# Nanobody mutations at the surface of a Rap1a immunity protein

A tryptophan stands out in the last helix of the target, a Rap1a immunity protein domain-containing protein from the Klebsiella/Raoultella group. The site runs from there across a proline-rich loop to a neighboring helix.

Target: MLKVMISILLISLPLVSRAEFYNGEELYDYGKSFKNVSKNDIKASTKSDILYSGLFLGYVAANIESFGSAGAQVYCEPNGRLQTYGDVVFMYLSQHPERRVNSAKSLVIEAMQSNYRCTEPPQWLKDEVARGKN

Starting nanobody: QVQLVESGGGLVQPGGSLRLSCAASGFTIYEAELYWVRQAPGKGPEWLSHMESLTGGTKYTDSVKGRFTISRDNAKNTLYLQMNSLKPDDTAVYYCVAQDIFRGFLNYWGQGTQVTVSS

Modelled complex:
Amino acid sequence: MLKVMISILLISLPLVSRAEFYNGEELYDYGKSFKNVSKNDIKASTKSDILYSGLFLGYVAANIESFGSAGAQVYCEPNGRLQTYGDVVFMYLSQHPERRVNSAKSLVIEAMQSNYRCTEPPQWLKDEVARGKN
Amino acid sequence: QVQLVESGGGLVQPGGSLRLSCAASGFTIYEAELYWVRQAPGKGPEWLSHMESLTGGTKYTDSVKGRFTISRDNAKNTLYLQMNSLKPDDTAVYYCVAQDIFRGFLNYWGQGTQVTVSS
Repeated sequence: MLKVMISILLISLPLVSRAEFYNGEELYDYGKSFKNVSKNDIKASTKSDILYSGLFLGYVAANIESFGSAGAQVYCEPNGRLQTYGDVVFMYLSQHPERRVNSAKSLVIEAMQSNYRCTEPPQWLKDEVARGKN
Repeated sequence: QVQLVESGGGLVQPGGSLRLSCAASGFTIYEAELYWVRQAPGKGPEWLSHMESLTGGTKYTDSVKGRFTISRDNAKNTLYLQMNSLKPDDTAVYYCVAQDIFRGFLNYWGQGTQVTVSS
């Protein structure tokens, strides 16, 4: 009884990571609302399109800003505006329907990497290579 | 926990070919920036090739472009370097290097595999 309950409790420990809230198809659907609002005056846009456009741009902003603080250099962004990054992400999702099964988090970064490729090795690698000379 | 293990090095004649493997554990290579770096005797390390994380795009330094091919097998969690038309100047210890993009402050190096190109 007690040993079985302890084993059940240990097996039932929550997995560390939560599932992603969106995959690429869901993000693409919100991105369609973003494009609709971008085409039209905001006053002419439906309430649904305005809401989902905000969710789309908010998701893009949060992932780009959070990712940038991680210290990885997987793309070399210009100093652009959020709407520009929204356009980059939506265009990538539009052009790659086969990729939409992946998490939206990964696809935001994938789109940025595809559009803003770096031409040089990252500074951290250059630094580690230089230290190795000693 | 995190480990990169290179293999496939050895002695080869000039003009020959080798395929290096880098088996990764503790992270997924699909979500990592992946590099090959070499260090020749008496020289500092030299960056050779890069595979971008998510897109899988590839880059090469000029000295190996056209001769070396970086690739990955996400199912086996393994990075490869196919080295063709080997020259004596390619003699070095070869390292795979990884940075998990979602834990980008952590950089991992393998222990290296020796490649020797001589007659």

All structures and outcomes here come from computer prediction, with nothing measured at the bench. Numbering is sequential along each chain rather than by an antibody scheme. Every mutation is in the nanobody, and each mutant is compared with the baseline, the best design so far.

## Y35F and S53R

Tyr35 in CDR1 lies against the target's Pro122, Trp124 and Leu125, while Ser53 in CDR2 hydrogen-bonds to target Gln113. The double mutant scores below the baseline. Its placement on the target is too uncertain to read contacts from, and neither mutation can be singled out.

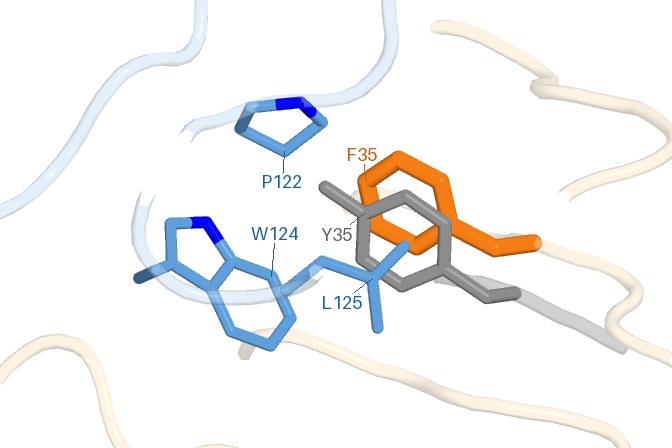
Y35F near target Pro122, Trp124 and Leu125, with the old side chain gray, the new one orange and target residues blue. The close-ups each come from a single predicted structure, whose polar contacts are dashed; some don't hold up in repeat predictions, and the text doesn't count them.

## T55M and G57Y

In CDR2, Thr55 touches target Glu110 and Gln113, hydrogen-bonding to the latter through both backbone and side chain. Gly57 only grazes target Arg117. The modelled interface improves greatly, and this becomes the baseline.

Met55 keeps the packing and the backbone bond. Tyr57 spreads over the target's Gln113, Ser114 and Arg117 and hydrogen-bonds to Ser114. The added buried surface probably outweighs the lost bonds to Gln113 from the side chain at 55 and from nanobody Glu33, though each mutation's share is unknown.

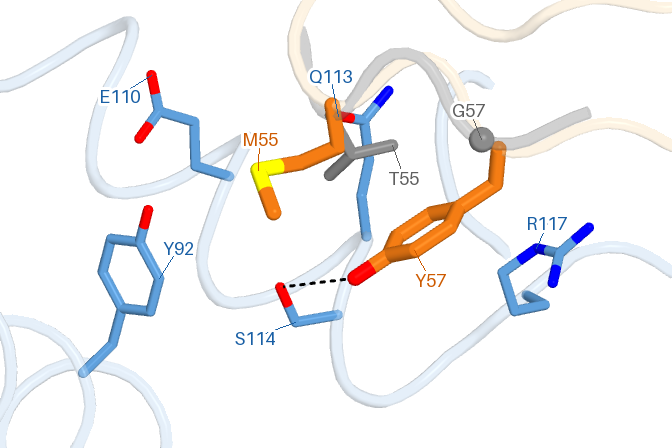
T55M and G57Y with target Tyr92, Glu110, Gln113, Ser114 and Arg117.

## Y35V

Tyr35, resting on target Pro122, Trp124 and Leu125, becomes valine. The predicted effect is positive, and Y35V is carried forward. Val35 reaches only Leu125, but nanobody Glu33 now meets Trp124, and framework Val37 and Trp47 meet target Val129. The smaller side chain may let this helix settle closer, although the side-chain hydrogen bonds of nanobody Ser53 and Tyr57 disappear.

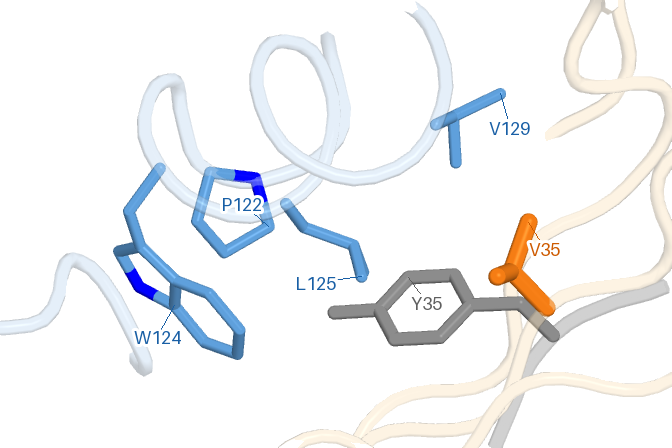
Y35V with target Pro122, Trp124, Leu125 and Val129.

## F102P

Phe102 in CDR3 sits against the target's Phe67, Lys105 and Ile109. Proline here is computed to be strongly unfavorable. It makes no lasting contact, and nanobody Ile101 leaves target Val74. Losing the ring likely uncovers a hydrophobic patch, and proline may also distort the loop.

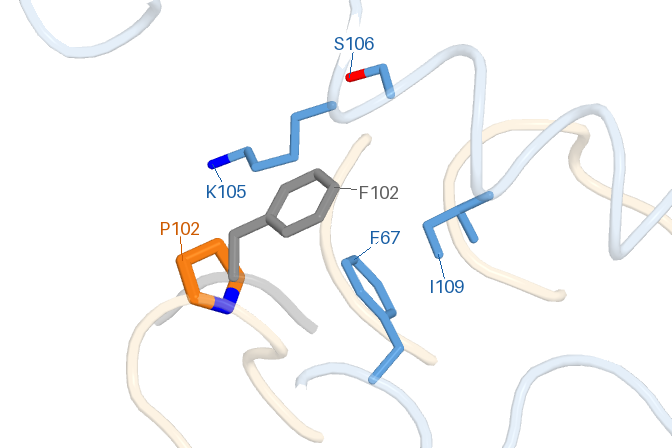
F102P with target Phe67, Lys105, Ser106 and Ile109.

## S53Y and F105Y

Ser53 holds target Gln113 through a backbone hydrogen bond, while CDR3's Phe105 has no persistent partner. This pair scores far below the baseline. Tyr53 keeps the bond and adds target Val74 and Ile109, and Tyr105 reaches target Ala70 and Ala72. However, nanobody Ile101 loses Val74 and Phe102 loses Ile109, suggesting that the new bulk displaces CDR3.

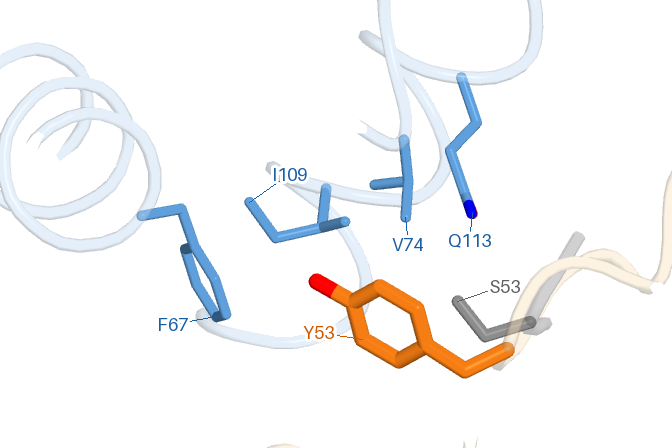
S53Y with target Phe67, Val74, Ile109 and Gln113.

## H50N and S53D

In CDR2, His50 leans on target Pro121, and Ser53 makes its backbone bond to target Gln113. The modelled interface deteriorates sharply. Asn50 touches target Leu125 instead, and Asp53 retains the bond. Giving up the ring against proline could be costly, as could a charge near target Val74 and Ile109, but the contacts do not settle the cause.

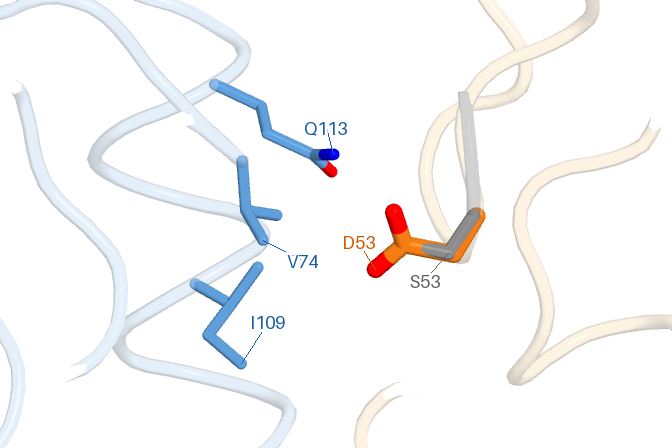
S53D with target Val74, Ile109 and Gln113.

## F102I

Isoleucine replaces the CDR3 ring that covers target Phe67, Lys105 and Ile109. The predicted effect is strongly negative. Ile102 merely brushes Phe67. Hydrophobicity alone seems insufficient, as the patch apparently needs phenylalanine's reach and flat face.

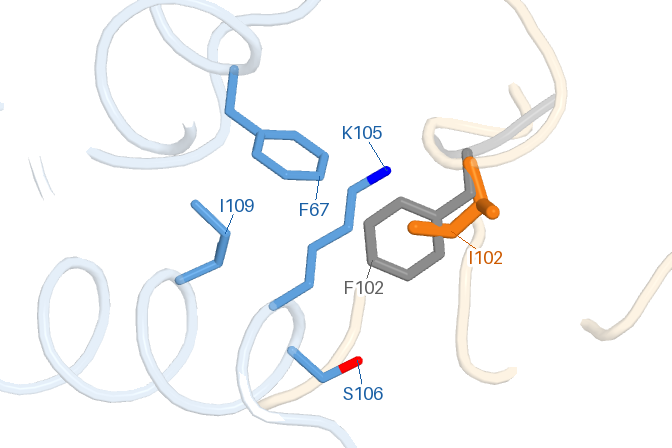
F102I with target Phe67, Lys105, Ser106 and Ile109.

## A32S

Ala32 in CDR1 has no regular contact with the target. The mutant scores level with the baseline and is not kept. Ser32 also stays clear, so its hydroxyl has no target partner.

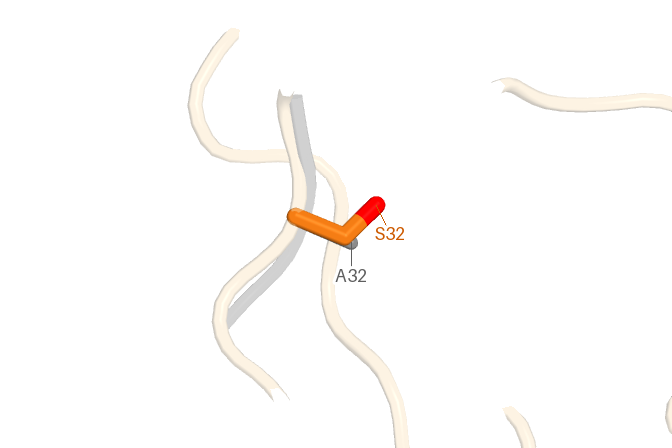
A32S, with no target residue near enough to draw.

## E31D

Glu31, also in CDR1, makes no sustained contact. Shortening it is computed to be neutral, and the baseline stands. Asp31 keeps the charge and likewise remains outside the interface.

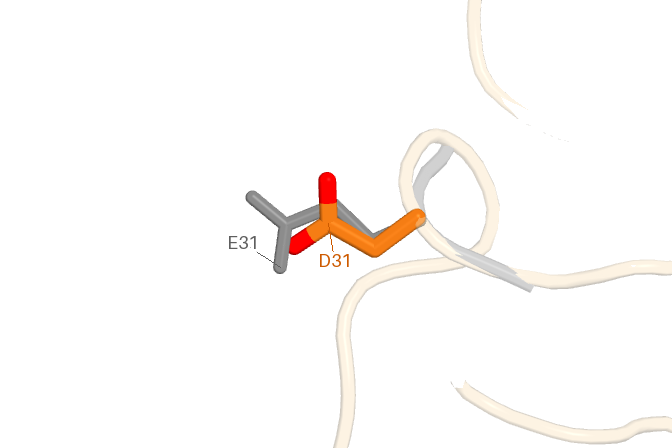
E31D, with no target residue within drawing range.

## K59S and F102E

Lys59 in CDR2 runs along the target loop from Cys118 to Pro121, and Phe102 covers target Phe67, Lys105 and Ile109. Together the mutations are computed to be unfavorable. Ser59 touches only Thr119, while Glu102 trades its packing for a salt bridge with Lys105. The ion pair apparently cannot repay the surface lost at these positions.

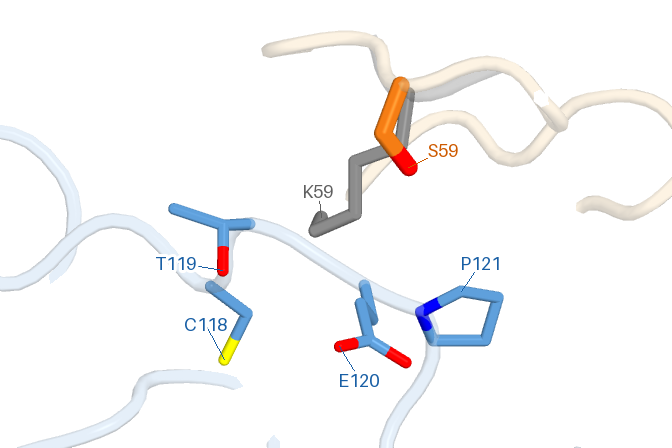
K59S with target Cys118, Thr119, Glu120 and Pro121.

## S53Y and Y57V

Ser53 bonds to target Gln113 through its backbone, and Tyr57 spans target Gln113, Ser114 and Arg117. The mutant falls far below the baseline. Tyr53 exchanges that bond for one to target Ser106 and touches Ile109, while Val57 retains only Arg117. The framework also loses target Val129, hinting at a shift of the whole nanobody that either mutation could cause.

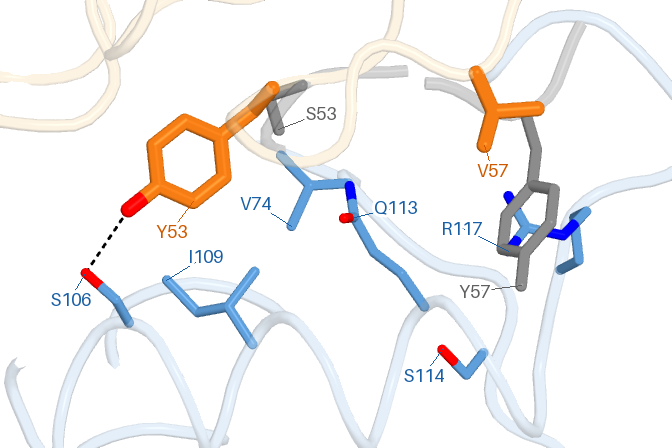
S53Y and Y57V with target Val74, Ser106, Ile109, Gln113, Ser114 and Arg117.

## Q99F

Gln99 in CDR3 rests against target Trp124. With phenylalanine the modelled interface improves, giving a new baseline. Phe99 contacts Trp124, Leu125 and Glu128, and nanobody Phe105 now reaches target Phe67 and Val74, though Ile101 leaves Val74. An aromatic ring plausibly suits this largely nonpolar helix face better than an amide.

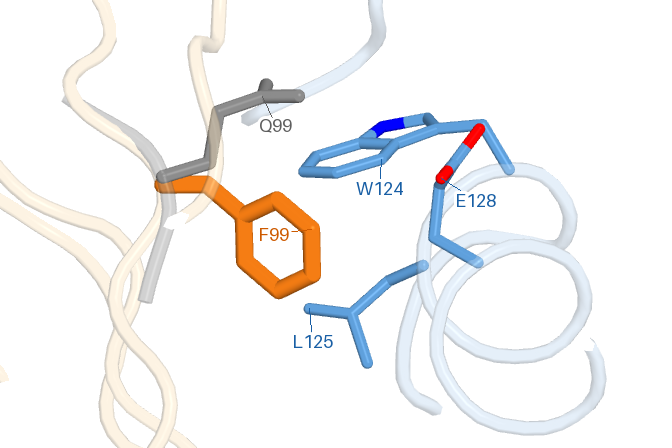
Q99F with target Trp124, Leu125 and Glu128.

## Y30F

Tyr30 in CDR1 hydrogen-bonds to the target's Arg99 and Glu110. Removing its hydroxyl has essentially no predicted effect, so tyrosine stays. Phe30 only skims both residues. These bonds probably add little because water can satisfy the same groups.

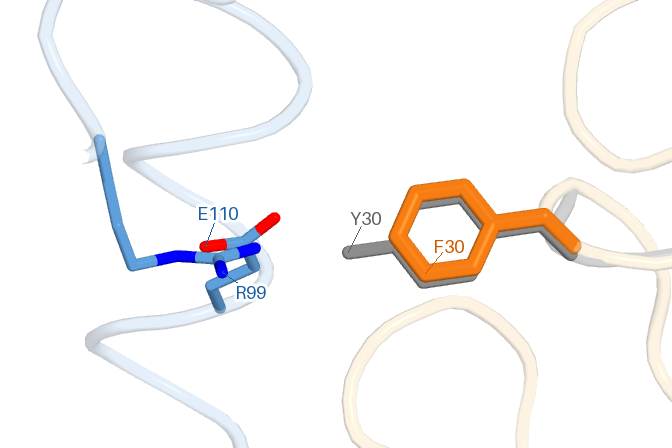
Y30F with target Arg99 and Glu110.

## E52Y

Glu52 in CDR2 makes only glancing contact with target Val74, Gln113 and Cys118. Tyrosine scores far below the baseline. It meets target Val74 and Pro122 and hydrogen-bonds to the backbone of Glu120, but nanobody His50, Tyr57 and Pro45 lose target Pro121, Ser114 and Val129, respectively. The ring may act as a wedge that disturbs the surrounding fit.

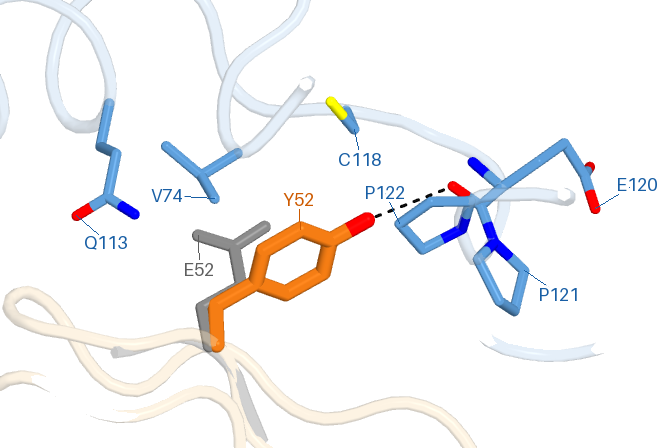
E52Y with target Val74, Gln113, Cys118, Glu120, Pro121 and Pro122.

## L54G

Leu54 in CDR2 nestles among target Ser106, Ile109 and Glu110. Glycine is computed to be highly unfavorable. It hardly reaches the target, and nanobody Ser53 and Met55 both lose their backbone bonds to target Gln113. Leucine likely fills a hollow on the helix and holds the loop in position for those bonds.

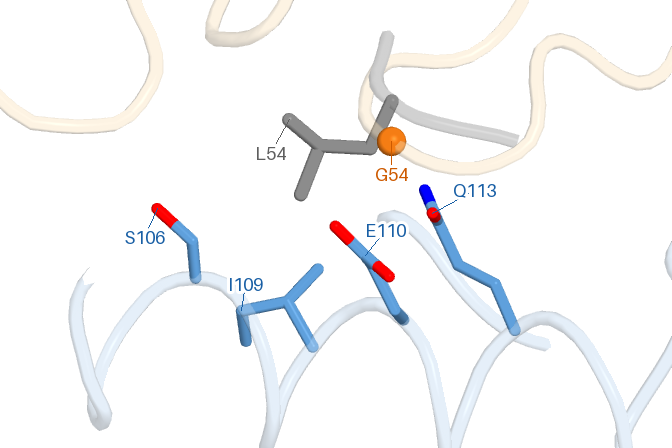
L54G with target Ser106, Ile109, Glu110 and Gln113.

## K59R

Lys59 now lies along target Thr119, Glu120 and Pro121. Arginine leaves the modelled interface about as good, and lysine is retained. Arg59 touches Cys118, Glu120 and Pro121 and hydrogen-bonds to the Cys118 backbone. Either long, basic side chain seems able to follow this loop.

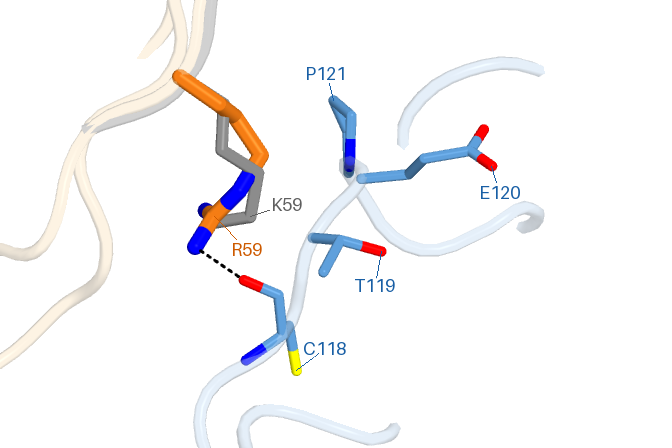
K59R with target Cys118, Thr119, Glu120 and Pro121.

## F99L

Phe99 contacts target Trp124, Leu125 and Glu128. The predicted effect of leucine is negative. Leu99 keeps Trp124 and Glu128 but misses Leu125. Glutamine missed it too, which suggests that the ring's advantage is in spanning the whole patch.

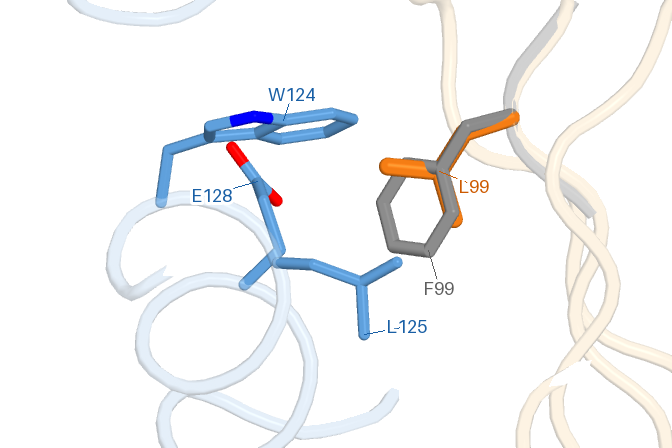
F99L with target Trp124, Leu125 and Glu128.

## The resulting design

The best design carries Y35V, T55M, G57Y and Q99F. It scores far above the starting nanobody, and its interface is predicted with confidence.

Final nanobody: QVQLVESGGGLVQPGGSLRLSCAASGFTIYEAELVWVRQAPGKGPEWLSHMESLMGYTKYTDSVKGRFTISRDNAKNTLYLQMNSLKPDDTAVYYCVAFDIFRGFLNYWGQGTQVTVSS

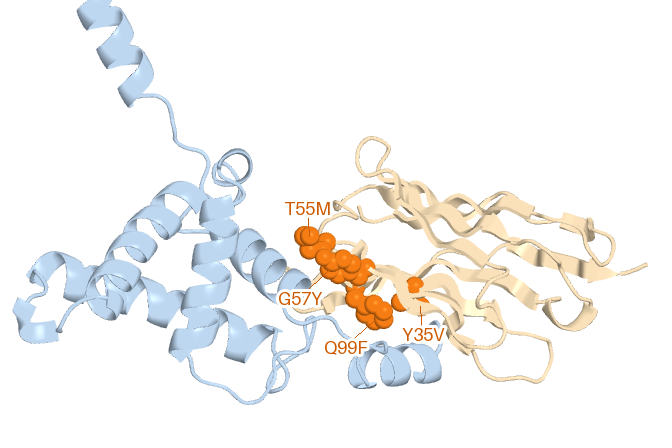
The whole final complex, with the target pale blue, the nanobody pale orange and the mutated side chains as orange spheres.

## What this target wants

The predictions favor nonpolar coverage of both helices. In CDR3, that means phenylalanine at 99 against target Trp124 and Leu125, and phenylalanine at 102 against target Phe67, Lys105 and Ile109. At 35 they prefer valine to tyrosine, with framework Val37 and Trp47 meeting target Val129.

In CDR2 they favor leucine at 54, backbone hydrogen bonds from 53 and 55 to target Gln113, and the pairing of Met55 with Tyr57. Lysine or arginine at 59 fits the target's proline-rich loop. Conservative changes at nanobody positions 30, 31 and 32 make little difference.

The predictions argue against shrinking the side chains at 54, 99 or 102, and against a bulky ring at 52. Keeping serine at 53 is prudent, since every mutant replacing it scores lower, although each also carries a second mutation. A new contact or hydrogen bond is a poor guide by itself, and has to be weighed against what the neighboring residues lose.